The starting design is an 83-residue minibinder with three helices, aimed at an ATPase from Bacteroidota, or possibly one domain of it. Its second helix lies across the target's strands, while its third helps cradle a hydrophobic target helix. Every structure and binding effect here, however plausible, is computed rather than measured.

Target sequence: MKSLRFSLVAMLAFLGSAAFAQSKIDSIKVSGNCGMCKKRIEAAVKVDGVTAAEWSAKTKVLTLSYDSGKIKLDDVQRKIADVGHDTPKFKATEAVYDKLPGCCKYDRASQPAKQPESDHKH

Starting binder: DALDELIREFQSLIDMLAEVGDDDNEEYVMLHIQLIVAKMQLREFKRAGGYSEEEERRVVRAARMHLRMMKMLVYDFVRRARQ

Predicted complex (target, then binder):
Amino acid sequence: MKSLRFSLVAMLAFLGSAAFAQSKIDSIKVSGNCGMCKKRIEAAVKVDGVTAAEWSAKTKVLTLSYDSGKIKLDDVQRKIADVGHDTPKFKATEAVYDKLPGCCKYDRASQPAKQPESDHKH
Amino acid sequence: DALDELIREFQSLIDMLAEVGDDDNEEYVMLHIQLIVAKMQLREFKRAGGYSEEEERRVVRAARMHLRMMKMLVYDFVRRARQ
């Protein structure tokens, strides 16, 4: 029973690809604390190519459905980082993070912004 | 309608799991992800539309089988978490 639970970790997509031609569903960790973070993260990814998005403050996991022909997961992650929330591949700049509301200032220990481009207009 | 009923049943499991879940618990996180993905697959299938009755029956059957498995896993997790 216990080993079965670990064996089921790969049991993600029950419908297969036939039901979602060209659409991909992916889950990524996105830093954040609260319901205000949920609104900000989900709003940041409401763009052409993303058809659904749900972020959980309890798990810190964003699950999204997107058309991989229109947008790539890296682009989605960049958009989230641009509004102040760290993702696996892209981290928010200190300037953007510092402007977050206090309840949205998640712990960022040992992960400074990697990119020197600080003059992004978004 | 069967798709809406299934979506509601997956959401019910999500809610039940959240009552006892903890993001430090790897099993909780994986169960939660599985439930969210299943709910999203059904909602996206319904939103996209253009499916035949045969396609809908296949999706509903697959979702019911998956829901049965997820119910067993979630109920077992919740039972253990109450102890």

At the center, binder Met40 nestles among target Ile25, Ala52, Ala53, Thr63, Leu64 and Ser65, and binder Lys39 forms a salt bridge with target Glu54. Each step mutates the current lead, the best binder so far.

## Step 1: D23N

Binder Asp23 sits in a loop against target Thr59. If the D23N variant were built, would it bind better than the starting design? Probably not; it is predicted to fall short. Asn23 keeps that contact, but helix 2 loses touch with target Phe14. Removing a negative charge near target Lys58 and Lys60 may be the cost.

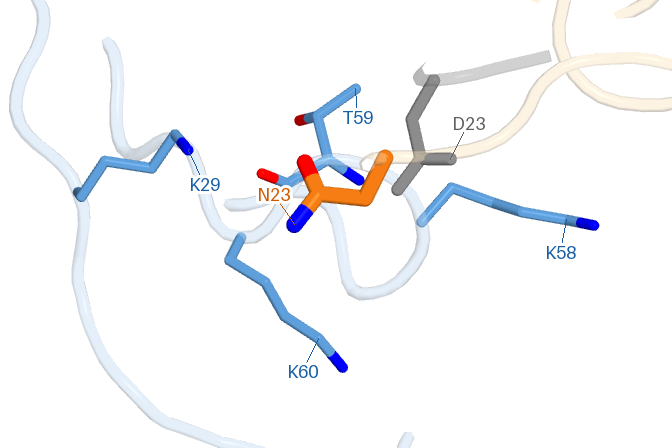
D23N, with the old side chain gray, the new one orange, and target Lys29, Lys58, Thr59 and Lys60 blue. Throughout, dashed lines are the polar contacts of just the one model drawn; the discussion ignores those that don't recur across predictions.

## Step 2: Q41E

Gln41, on binder helix 2, touches target Phe14, Leu15 and Ile25. How does Q41E change affinity? It probably lowers it sharply. No reliable pose emerges, though burying a charge among these hydrophobic residues would plausibly be expensive.

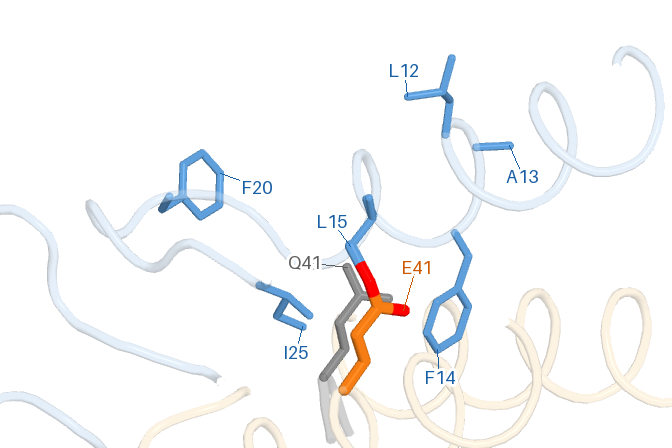
Q41E with target Phe14, Leu15, Phe20 and Ile25.

## Step 3: V37T

Val37, also on binder helix 2, rests against target Ile25. Is V37T deleterious to binding? No, it is predicted to be a large advantage, and this variant becomes the current lead. Thr37 only grazes target Met11, Ile25, Ser27 and Thr63, while binder Ile33 gains contact with target Ser27. A hydroxyl may suit this partly polar spot better than a methyl.

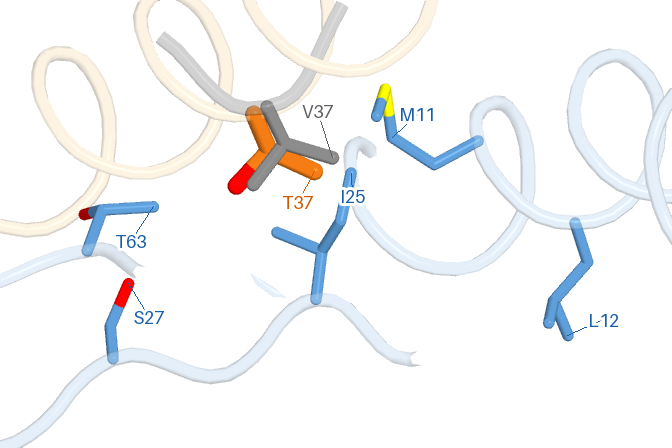
V37T among target Met11, Ile25, Ser27 and Thr63.

## Step 4: D23E, I36T and H66N

In the current lead, loop residue Asp23 touches target Thr59, Ile36 on helix 2 meets target Glu54 and Thr63, and His66 on helix 3 meets target Met11. Do D23E, I36T and H66N together damage binding? They don't; predicted binding improves, and all three carry forward.

Glu23 adds a salt bridge to target Lys60, Thr36 keeps only target Thr63, and Asn66 brushes target Phe14. Glutamate's longer reach is an appealing explanation, but no single mutation can take the credit.

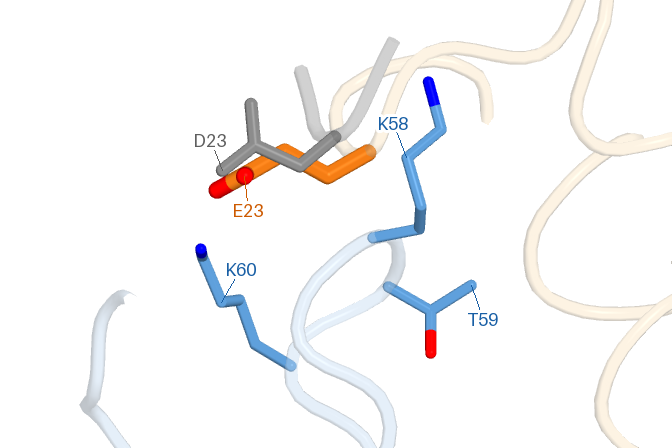
D23E beside target Lys58, Thr59 and Lys60.

## Step 5: E44H

Glu44, late in binder helix 2, hydrogen-bonds to target Thr51 and touches target Ser65. Would an E44H variant beat the current lead? Probably not; it is expected to fall far short. His44 hardly reaches Thr51, and the binder shifts. The ring probably cannot reproduce glutamate's fit against these hydroxyl-bearing residues.

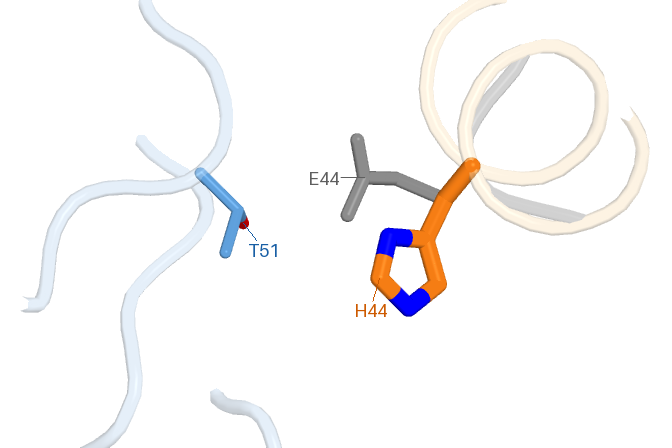
E44H near target Thr51, with the old binder overlaid on the new pose.

## Step 6: E44Q

E44Q puts an amide in place of the same binder carboxylate, beside target Thr51 and Ser65. What happens to affinity? It probably drops. Gln44 hydrogen-bonds to both residues and touches target Phe20, so its contacts don't explain the loss. The charge itself may matter, or the hydrogen bond lost between binder His32 and target Thr59.

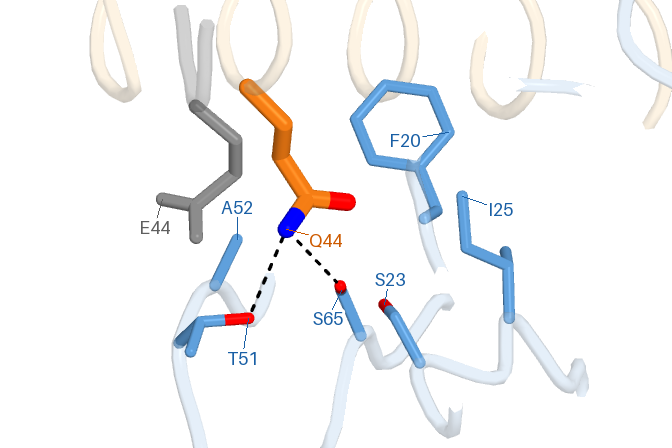
E44Q with target Phe20, Thr51 and Ser65.

## Step 7: A18L, L42E and F45Y

Ala18, on binder helix 1, touches target Lys58 and makes a backbone hydrogen bond to it. On helix 2, Leu42 meets target Phe14, while Phe45 has no steady partner. Are A18L, L42E and F45Y deleterious together? No, they are predicted to be neutral, and the current lead stays.

Leu18 keeps the contact without the hydrogen bond, neither Glu42 nor Tyr45 holds the target, and the pose moves. Some packing against target Phe14 seems dispensable.

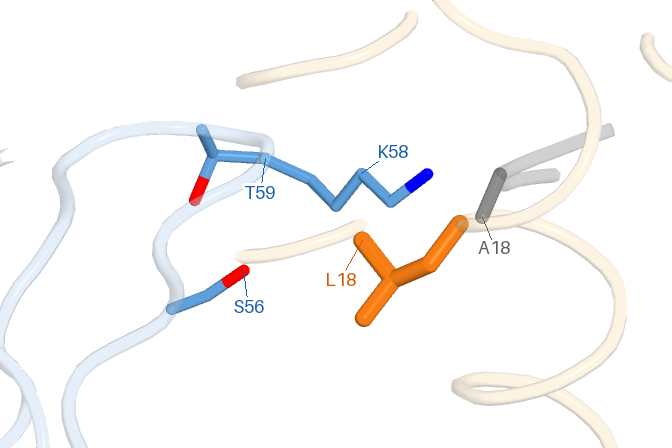
A18L beside target Ser56, Lys58 and Thr59.

## Step 8: M30L, F45H and N66R

Binder Met30 and Phe45, both on helix 2, lack lasting target contacts, and Asn66 skims target Phe14. Do M30L, F45H and N66R damage binding? They don't; modelled binding holds steady, and none is kept. Leu30 picks up target Phe6 and Val9, and Arg66 grazes target Leu12, Ala13 and Gly16. Binder Gln41 and Leu42 release target Phe14, so gains and losses may cancel.

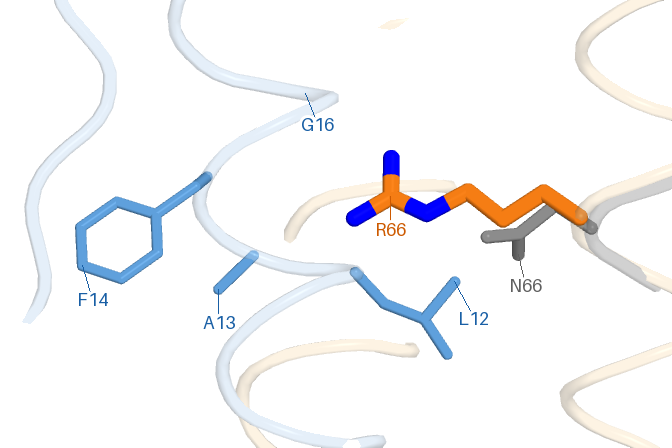
N66R with target Leu12, Ala13, Phe14 and Gly16.

## Step 9: Y28L, L42I and E44Y

Along binder helix 2, Tyr28 leans on target Thr59, Leu42 on target Phe14, and Glu44 on target Thr51 and Ser65. Would a variant with Y28L, L42I and E44Y outdo the current lead? Probably not; predicted binding is far weaker.

Leu28 and Ile42 disengage, Tyr44 touches Thr51 without a hydrogen bond, and the pose changes. Losing Glu44 is a likely contributor, given the earlier single mutations, though the others may share the blame.

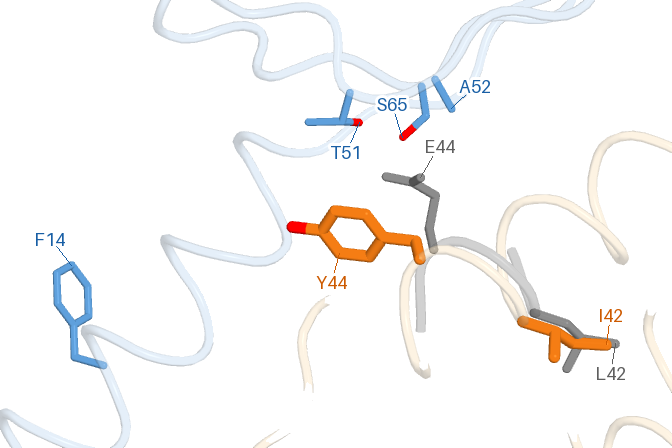
E44Y and L42I with target Phe14, Thr51, Ala52 and Ser65.

## Step 10: A63W

Ala63, on binder helix 3, sits against target Phe14. How does A63W affect affinity? It probably lowers it. Trp63 contacts target Gly16 and hydrogen-bonds to its backbone, but the binder moves, and its residues 41, 42 and 63 all leave Phe14. The indole may be too bulky for the original arrangement.

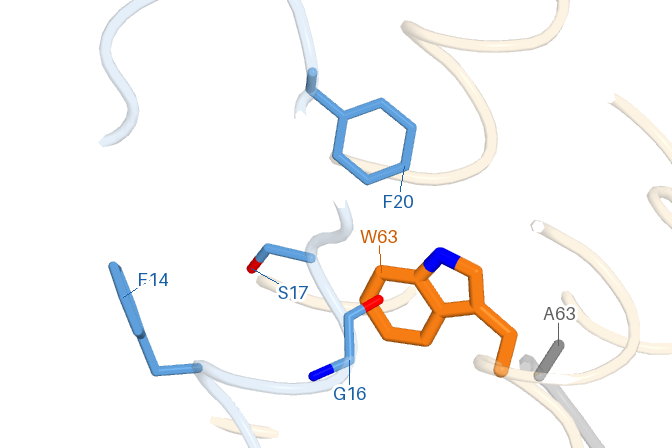
A63W near target Phe14, Gly16, Ser17 and Phe20.

## Step 11: Q34N

Gln34, midway along binder helix 2, touches target Met11. Is Q34N harmful to binding? No, it is computed to be neutral, and is not adopted. The shorter Asn34 only brushes target Leu12, suggesting that the original contact contributes little.

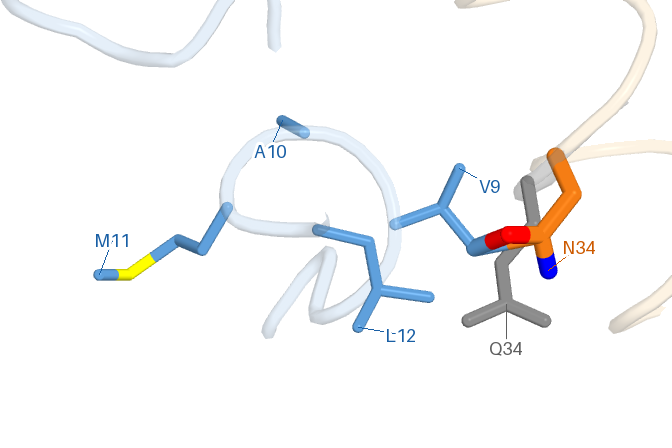
Q34N beside target Val9, Ala10, Met11 and Leu12.

## Step 12: T37I

In the current lead, Thr37 rests on target Met11. Does T37I damage binding? It does; predicted binding suffers. Ile37 reaches target Ile25, as valine did, while binder Met40 loses its own contact there. Both hydrophobic residues trail threonine, which points to a preference for something small and polar.

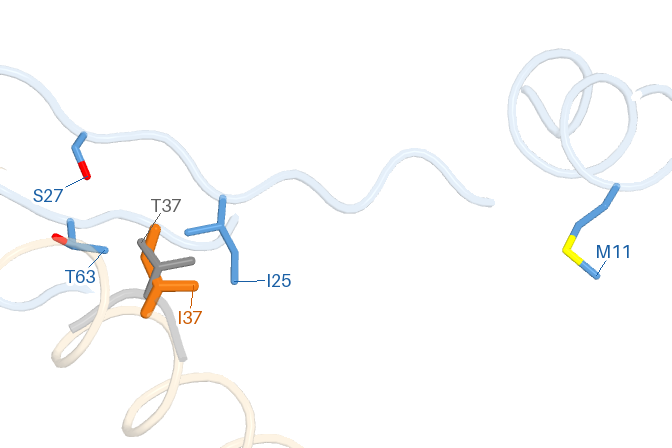
T37I among target Met11, Ile25, Ser27 and Thr63.

## Step 13: Q41I

Binder Gln41 now lies against target Phe14 and Ile25. If built, would Q41I bind better than the current lead? Probably not; they are predicted to be even, so glutamine stays. Ile41 retains only Ile25. Set beside the earlier glutamate result, this suggests the site tolerates different uncharged residues but resists a negative charge.

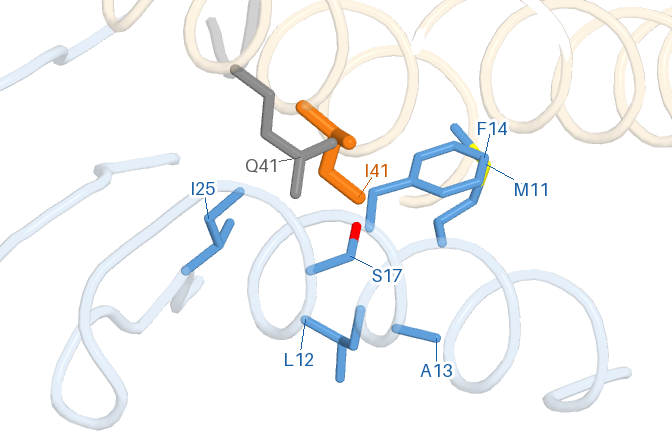
Q41I with target Met11, Phe14, Ser17 and Ile25.

## Step 14: M40I, R47E and M69L

Binder Met40 spreads across the target's strands, Arg47 farther along helix 2 touches target Thr51, and Met69 on helix 3 has no stable contact. How do M40I, R47E and M69L change affinity? They probably reduce it.

Ile40 keeps only target Thr63, and neither Glu47 nor Leu69 engages. Branched isoleucine plausibly lacks methionine's flexible reach, although this step doesn't isolate that effect.

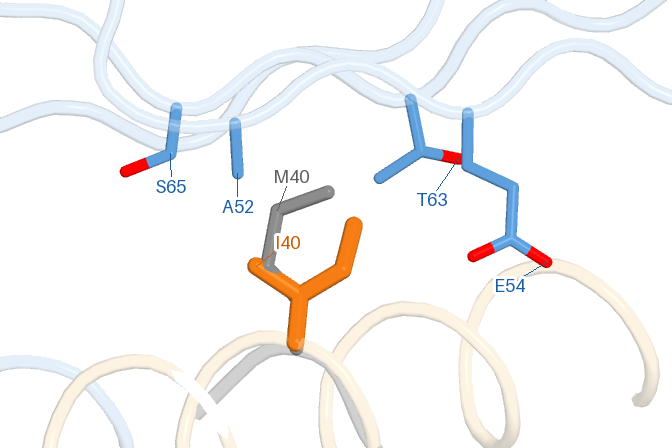
M40I with target Ala52, Glu54, Thr63 and Ser65, the old binder superimposed on the new pose.

## Step 15: E26Q

Glu26, early in binder helix 2, touches target Met1 and hydrogen-bonds to its backbone. Is E26Q deleterious? No, its predicted effect is neutral, and the current lead stands. Gln26 lets go and the pose shifts, so a hold on this probably mobile chain end seems worth little.

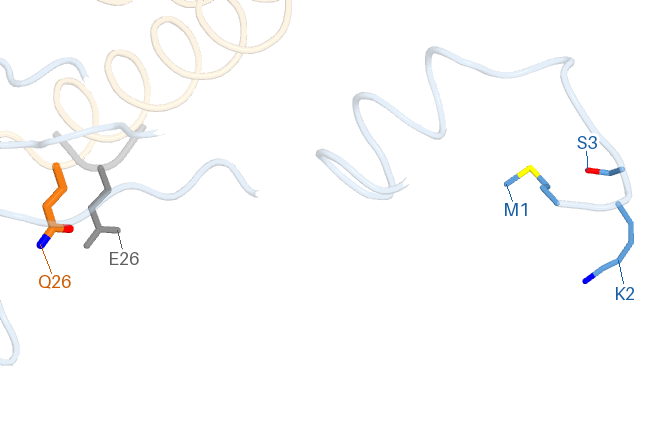
E26Q near target Met1, Lys2 and Ser3.

## Step 16: A18D

Binder Ala18 still touches target Lys58 and shares a backbone hydrogen bond with it. Does A18D damage binding? It doesn't; computed binding improves, and the mutation is kept. Asp18 stays against Lys58 without the hydrogen bond. Attraction between opposite charges is a reasonable inference, although no salt bridge appears.

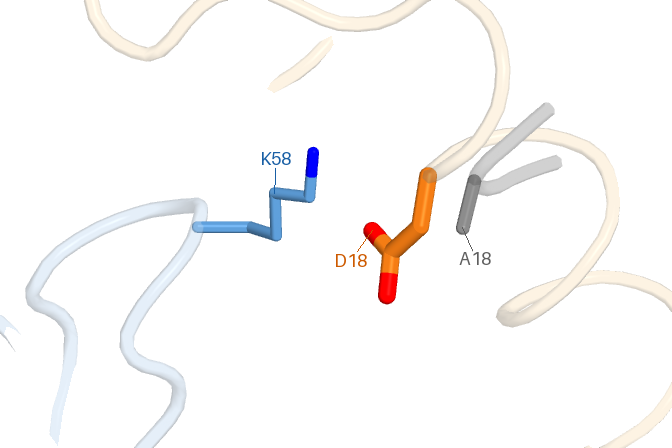
A18D beside target Lys58.

## What this target wants

The best design combines A18D, D23E, I36T, V37T and H66N. It has a confidently modelled interface and is predicted to bind far better than the start.

Final binder: DALDELIREFQSLIDMLDEVGDEDNEEYVMLHIQLTTAKMQLREFKRAGGYSEEEERRVVRAARMNLRMMKMLVYDFVRRARQ

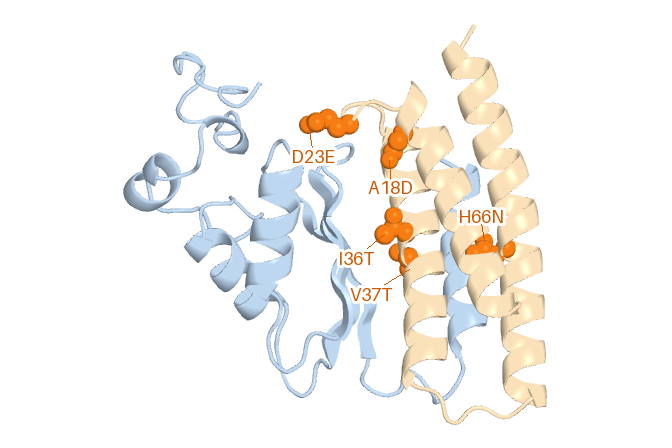
The final complex, with the target pale blue, the binder pale orange and side chains that differ from the start as orange spheres.

The predictions favor a binder anchored by helix 2, with a small polar threonine at 37, an uncharged residue at 41, and glutamate at 44 facing target Thr51 and Ser65. A long, flexible methionine at 40 also looks valuable, though it was only replaced in combination. Acidic residues at binder positions 18 and 23 appear to suit target Lys58 and Lys60. The salt bridge from binder Lys39 to target Glu54 persists, but was never tested.

Binder positions 26, 34, 45 and 66 seem more forgiving. The predictions argue against a negative charge at 41, valine or isoleucine at 37, a ring or amide at 44, asparagine at 23, and tryptophan in place of the small alanine at 63.